# A nanobody against a TlpA family protein disulfide reductase

This site on the TlpA family protein disulfide reductase from an Anaerolineales bacterium posed a problem of mixed chemistry. A binder had to cover hydrophobic side chains spread over a helix and several strands, while accommodating a charged lysine among them. The structures and binding outcomes here are all computed predictions, with nothing measured.

Target sequence: MVLNFWASWCKPCEQEAAELEEAWKFYEADDEVVFLGADYVDTEPEARAYLKKYGITFSNGPDMGTKISQMFRIRGVPETYFIDQNGVLYFVKIGPFVSVDEIKSIVAQKLP

Starting nanobody: QVQLQESGGGLVQAGGSLRLSCAASGTSAIIILMGWYRQAPGKEREFVATIVIIGITEYADSVKGRFTISRDNAKNTVYLQMNSLKPEDTAVYYCAVEAFGRDSSSYWGQGTQVTVSS

Here is the predicted structure of the unmutated complex.
Amino acid sequence: MVLNFWASWCKPCEQEAAELEEAWKFYEADDEVVFLGADYVDTEPEARAYLKKYGITFSNGPDMGTKISQMFRIRGVPETYFIDQNGVLYFVKIGPFVSVDEIKSIVAQKLP
Amino acid sequence: QVQLQESGGGLVQAGGSLRLSCAASGTSAIIILMGWYRQAPGKEREFVATIVIIGITEYADSVKGRFTISRDNAKNTVYLQMNSLKPEDTAVYYCAVEAFGRDSSSYWGQGTQVTVSS
């Protein structure tokens, strides 16, 4: 699982949006890989506009009351958490990805 | 639509133990956060414990050291081991989950009664 914390007001999040979507498209037919976005301290209209603007097709939801962000102890956005099929966190990216290959290499570490 | 099945409540003497279980079914959505809340008669519902998919936990101060939350990700099941129970722990205990997917939602169980006699 790739869990991405983001917000519509986050400029560095915009830098990685295309890379995340391209990586998702590469893996979307693989039943063992899922991408999820958690919208951090945002409004629903602005979050929907962001997802539409950048063509994001992987699943997203609001982090209501920042419960998930606080439990993960994120320091800000973007942060991306890579979790294997057993629920084990094996990689954390603080800040934006610079390439699709960076994302793919991390996902590949836990593919069978 | 998530279905939550709670079990394990009952009557126990002070100092005793109970183990609550809550199984989530009826969804392909990812369940990131699972937790337990309780409501005593005449009081507001209060937080007891939560656990995220990667195993990080949070507890209310009133239960730290006595209660342990755990989850089985393969079964979508959360557990609450309650030790050293006190009469003040008497409440209806609710399972709650946050399911993420195309339509993220919060879901609550029907509640299970825990009664601790002195």
């Amino acid at each position: 699982m790739v869990l991405n914390f983001w917000a519509s007001w986050c400029k560095p999040c915009e830098q990685e949006a295309a890379e995340l979507e391209e990586a998702w498209k590469f893996y979307e037919a693989d039943d063992e890989v899922v991408f999820l976005g958690a919208d951090y301290v945002d409004t629903e209209p602005e979050a929907r506009a962001y997802l539409k603007k950048y063509g994001i097709t992987f699943s997203n939801g609001p982090d209501m009351g920042t419960k998930i962000s606080q439990m993960f102890r994120i320091r800000g956005v973007p942060e991306t958490y890579f979790i294997d099929q057993n629920g084990v966190l094996y990689f954390v990216k603080i800040g934006p990805f610079v390439s699709v290959d960076e994302i793919k290499s991390i996902v590949a570490q836990k593919l069978p | 639509q998530v279905q939550l099945q709670e079990s394990g409540g009952g009557l126990v003497q002070a100092g005793g133990s109970l183990r609550l279980s809550c199984a989530a079914s009826g969804t392909s959505a990812i369940i990131i956060l699972m937790g337990w809340y309780r409501q005593a008669p005449g009081k507001e519902r209060e937080f007891v414990a939560t656990i995220v998919i990667i195993g990080i936990t949070e507890y209310a101060d009133s239960v730290k050291g006595r209660f342990t939350i755990s989850r089985d990700n393969a079964k979508n099941t959360v557990y609450l081991q309650m030790n050293s129970l006190k009469p003040e722990d008497t409440a209806v205990y609710y399972c709650a989950v946050e399911a993420f997917g195309r339509d993220s939602s919060s879901y609550w169980g029907q509640g299970t009664q825990v009664t601790v006699s002195s």

Numbering runs sequentially along each chain, without an antibody scheme. At the start, CDR1 residues I30, I32 and L33 covered the target's M1, L36, K67, I68 and F72. In CDR2, V52 and E58 met the target helix around M71, I53 lay against target M1, and I54 reached target F72, I83 and L89. CDR3 set F100 against target A38, G61 and I68, and paired E98 with target K67.

Each step made substitutions in the reference, meaning the best nanobody up to that point.

## The helix face and the neighbouring CDR3 loop

Step 1 set the V52->I, G101->H variant against the starting reference: it was predicted to bind tighter. I52 kept the valine's contacts with target M71 and F72, and its extra carbon may have filled that hydrophobic space better. H101 made no steady contact, where glycine had grazed target S59 and N60. The binder's E98 lost its salt bridge to target K67, while its D103 gained one to target R48, close to the like-charged E44. Neither substitution could be credited alone, and both were carried forward.

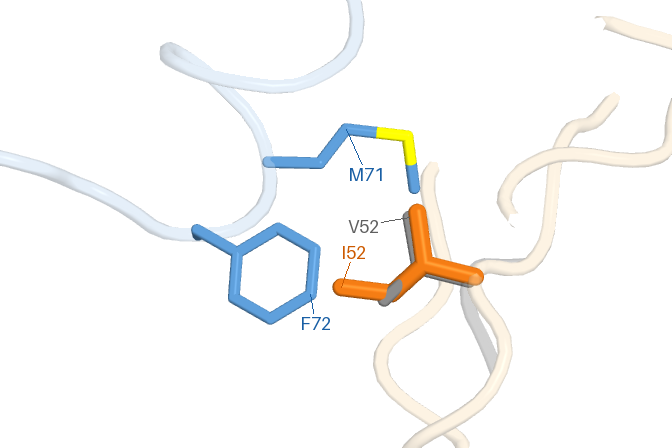
V52->I is shown with target M71 and F72, with the old side chain gray, the new one orange and target residues blue. In every panel, a dashed line is a polar contact in that particular model; the text counts only contacts that most of the models share.

Versus the new reference, the L33->V, S104->A variant of step 2 was predicted to be the weaker binder. L33 had rested against target K67, I68 and M71, whereas the shorter valine only brushed the first two. Alanine lost the serine's contacts with target P62 and M64. The binder also traded its D103 salt bridge for the earlier one from E98. Loosening two patches at once probably accounted for the decline.

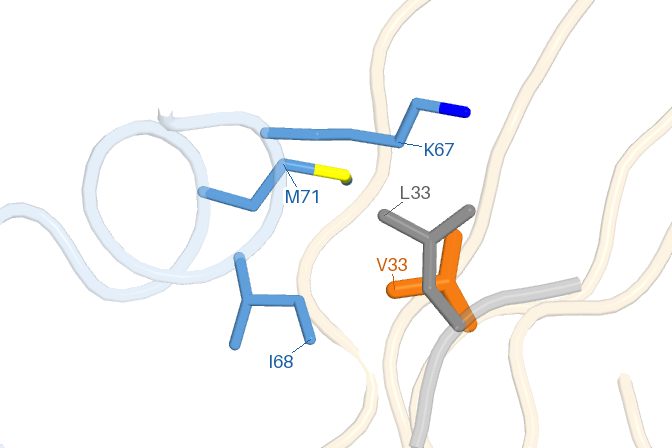
L33->V is shown beside target K67, I68 and M71.

Applied to the reference in step 3, I32->M, T50->L and D103->W were predicted to disfavor binding. Tryptophan replaced the salt bridge with broad contact across the target, including D39, R48 and P62, and L50 added target K67 to M71. However, M32 exchanged target M1 and L36 for L3, and the binder's L33 came away from target K67 and M71. The added surface apparently did not repay the disturbance to CDR1.

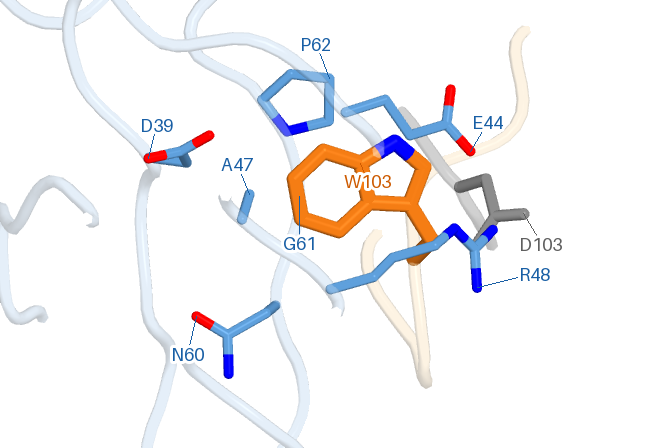
D103->W is shown among target D39, E44, A47, R48, N60, G61 and P62.

Step 4 compared the I52->F, S104->K variant with the reference: its predicted binding was far weaker. It could not be placed reliably on the target, so there were no new contacts to read. A phenyl ring may have been too bulky where I52 met target M71 and F72, or a long, charged lysine unsuited to the serine's place beside target P62 and M64.

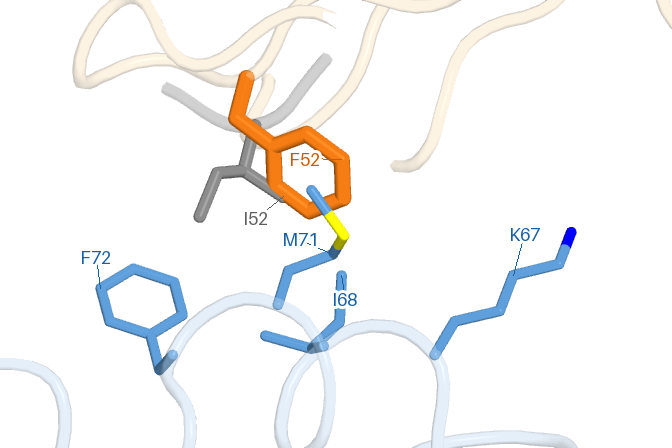
I52->F is shown with target K67, I68, M71 and F72.

## CDR2 and the patch around target M71 and I83

Versus the reference, the T50->K, E58->S variant of step 5 was expected to be a much weaker binder. T50 had lain against target M71, with E58 just touching it, and the variant had no dependable bound arrangement. Bringing a lysine charge up to the methionine was a plausible cost, though the effect of removing the glutamate could not be separated.

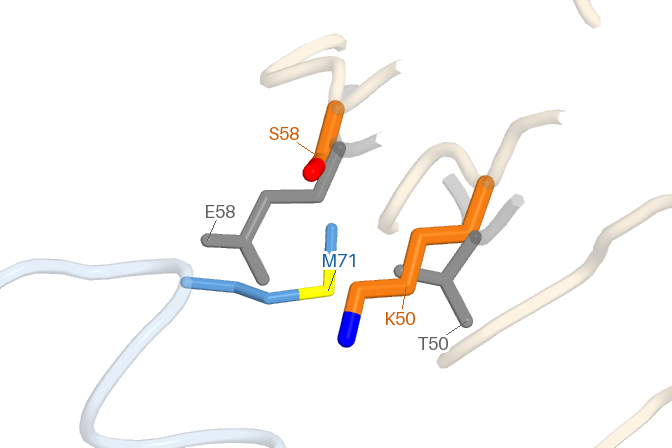
T50->K and E58->S are shown near target M71.

In step 6, L33->N with I54->V strongly disfavored predicted binding relative to the reference. The modelled complex became uncertain. Asparagine put a polar amide where leucine had covered the target helix, while valine shortened the side chain that had reached target F72, I83 and L89. Either could have reduced hydrophobic burial.

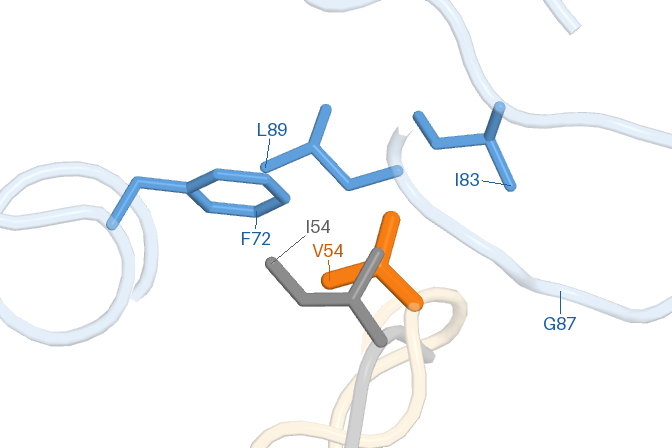
I54->V is shown with target F72, I83, G87 and L89.

Step 7 set the I30->T, I54->T variant against the reference: they were predicted to bind about equally, and the reference stayed. T30 kept target M1 but lost V34 and L36, and T54 kept only target I83. The binder's I32 picked up target L3. Both positions seemed to tolerate a smaller, more polar residue, which made L33->N the likelier cause of the loss in step 6.

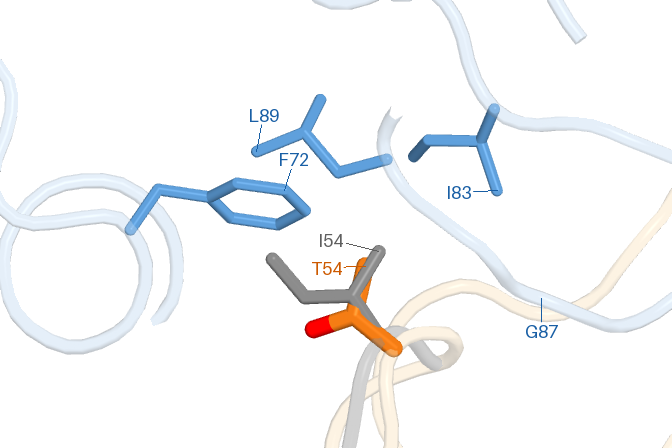
I54->T is shown with target F72, I83, G87 and L89.

Versus the reference, the I53->G, I56->V variant of step 8 was computed to be much the weaker binder. I53 had covered target M1, whereas I56 only skimmed target M71, and no trustworthy pose emerged for the variant. I suspect the glycine, which removed a hydrophobic contact and could also have made CDR2 more flexible.

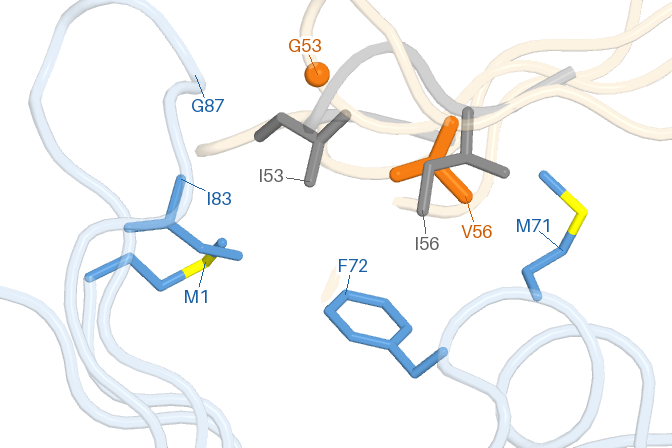
I53->G and I56->V are shown with target M1, M71, F72, I83 and G87.

## The rim near target R48 and the helix contacts

Applied to the reference in step 9, R102->I and S104->Y were predicted to disfavor binding. Position 102 stayed marginal, grazing target N60 and now R48. Y104 kept the serine's contacts with target P62 and M64 and added E44, but the binder's L33 lost target M71. As in step 3, a large ring at the rim coincided with poorer contact on the helix.

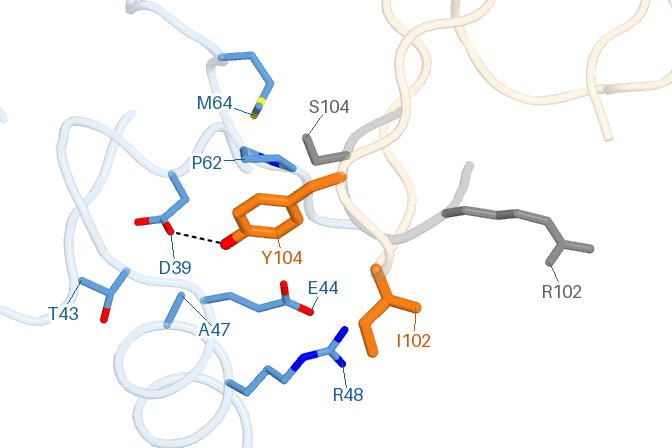
S104->Y and R102->I are shown with target residues including E44, R48, P62 and M64.

Step 10 compared the I52->A, D103->Y variant with the reference: predicted binding was about the same, and neither substitution was kept. Alanine hardly reached target M71 and F72. Tyrosine gave up the salt bridge but hydrogen-bonded to target D39 and lay across the surrounding surface. The binder's E98 regained target K67, and its S105 bonded to the backbone of target P62. Gains in CDR3 may have offset a loss at position 52.

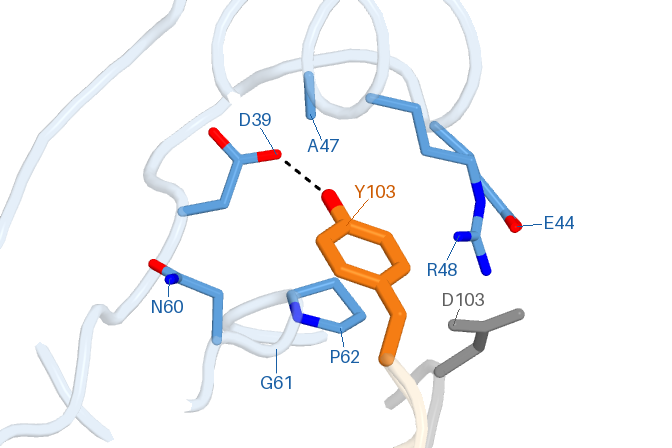
D103->Y is shown among target D39, E44, A47, R48, N60, G61 and P62.

Versus the reference, the L33->I, I51->R, I52->Q variant of step 11 was predicted to be a far weaker binder. Its placement was unreliable. All three original residues had been near target M71, although I51 made only glancing contact. Altered branching, a new charge and a polar amide together probably spoiled the fit to the hydrophobic helix face.

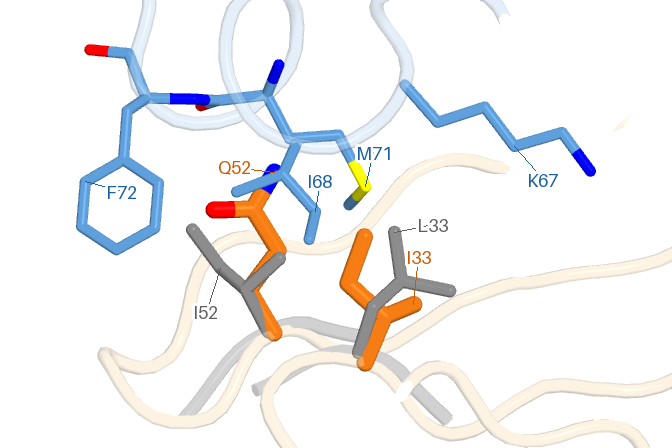
L33->I and I52->Q are shown with target K67, I68, M71 and F72, with the variant laid onto the reference's pose.

Applied to the reference in step 12, L33->T and T57->R sharply disfavored modelled binding. Again no convincing complex resulted. T57 had scarcely met target M71, while L33 had spanned target K67, I68 and M71. The arginine may have contributed, but valine, asparagine, isoleucine and threonine at position 33 had now all appeared in poorer variants, suggesting that leucine's shape mattered as well as its hydrophobicity.

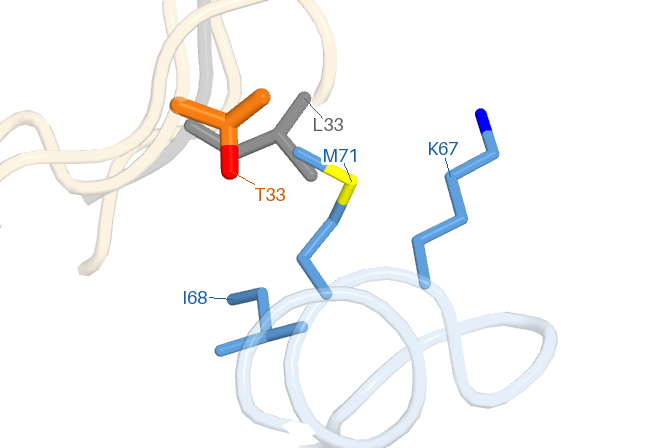
L33->T is shown beside target K67, I68 and M71.

## CDR3 at target K67 and the flank of CDR2

Step 13 set the E98->D, F100->L, H101->G variant against the reference: it was predicted to bind tighter. D98 formed a salt bridge with target K67, which E98 had only brushed, and the binder's S106 hydrogen-bonded to the same lysine. L100 kept target A38, G61 and I68 and exchanged G37 for L36. The restored G101 lightly touched the target around N60. Smaller side chains may have let CDR3 settle closer, despite some helix contact lost by the binder's L33 and T50.

All three were carried forward. The return to glycine hinted, without proof, that I52 had been the useful part of step 1.

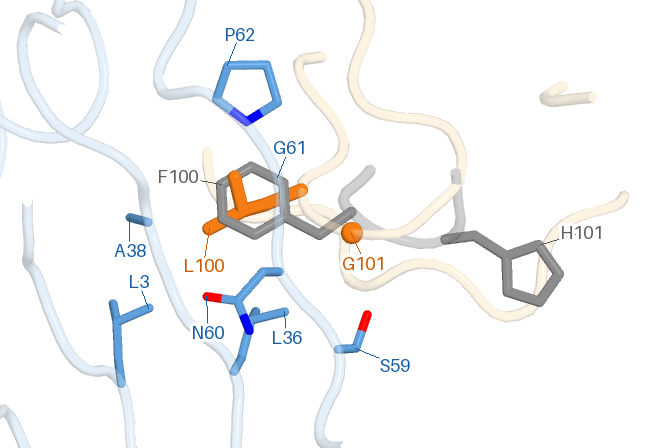
F100->L and H101->G are shown with target L3, L36, A38 and S59 through P62.

Versus this new reference, the I54->F, I56->Q variant of step 14 was expected to be the weaker binder. F54 met target F72, I83 and L89 just as isoleucine had, and Q56 remained peripheral, grazing target R73 as well as M71. The binder's L33 even regained target I68. The contacts did not explain the decline.

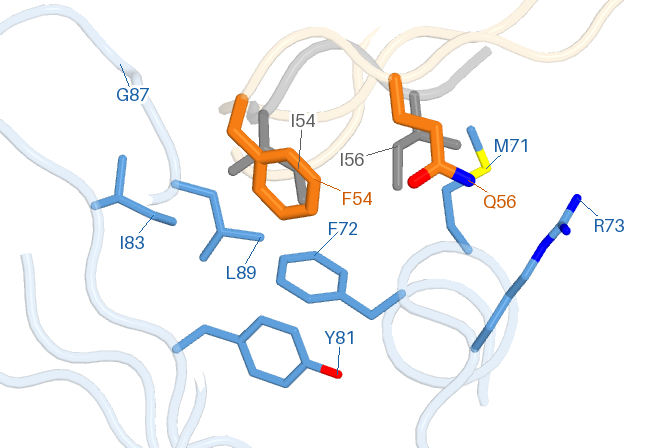
I54->F and I56->Q are shown with target residues including M71, F72, R73, I83 and L89.

Applied to the reference in step 15, I51->E, S104->L and S106->N were predicted to disfavor binding heavily. No bound geometry could be trusted. S104 had sat against target G61 and P62, and S106 had bonded to target K67, so larger residues may have fitted neither place. Position 51 usually points into a nanobody's core, so a charge there could also have unsettled CDR2, as it might have in step 11.

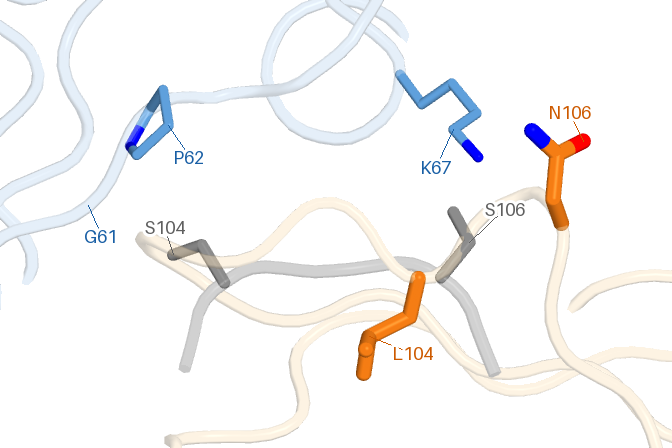
S104->L and S106->N are shown with target G61, P62 and K67, with the variant laid onto the reference's pose.

Step 16 compared the I56->T, S105->G variant with the reference: it was predicted to bind tighter, and both substitutions were kept. Position 56 still only skimmed target M71, position 105 had no steady contact before or after, and the binder's S104 lost target P62. These contacts did not account for the gain, though glycine might have eased the CDR3 backbone.

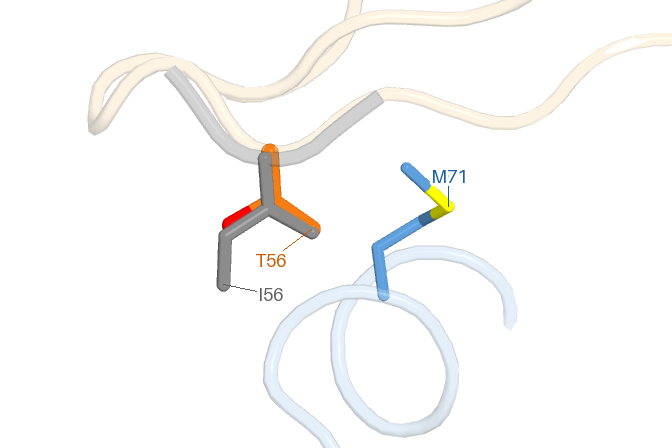
I56->T is shown near target M71.

## The interface as a whole

The step 16 design was the best overall, with a confidently modelled interface and far better predicted binding than the start. It carried V52->I, I56->T, E98->D, F100->L and S105->G.

Final nanobody: QVQLQESGGGLVQAGGSLRLSCAASGTSAIIILMGWYRQAPGKEREFVATIIIIGTTEYADSVKGRFTISRDNAKNTVYLQMNSLKPEDTAVYYCAVDALGRDSGSYWGQGTQVTVSS

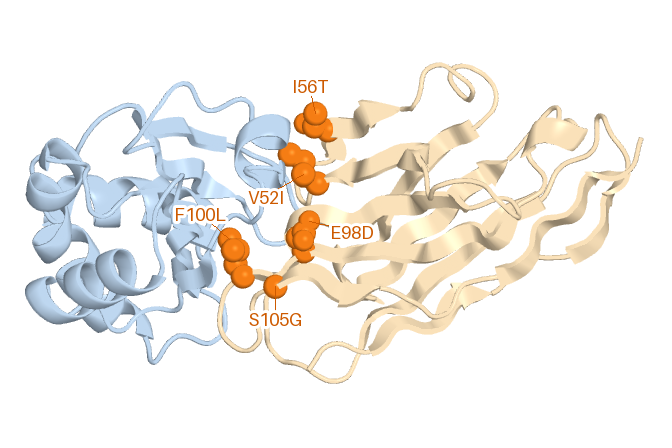
The final complex is shown with the target pale blue, the binder pale orange and side chains that differ from the start as orange spheres.

The predictions favored an aliphatic surface against the target's I68, M71 and F72, supplied by binder I32, L33 and I52, with I53 and I54 extending it to target M1, I83 and L89. Leucine at 33 had the most consistent support, while binder positions 30 and 54 tolerated threonine. In CDR3 they favored D98 and S106 as polar partners for target K67, leucine at 100 against target L36 and A38, and glycine at 101, whose backbone finally hydrogen-bonded to that of target N60.

The predictions argued against replacing binder L33 or S104, putting charges at 50 or 51, bulky or polar residues at 52, or glycine at 53. Aromatic residues at 103 added contact without a net gain. Because substitutions always came in groups, these preferences remain inferences, but together they pointed to closely fitted aliphatic side chains on the helix and a compact CDR3 that satisfied the target's lysine.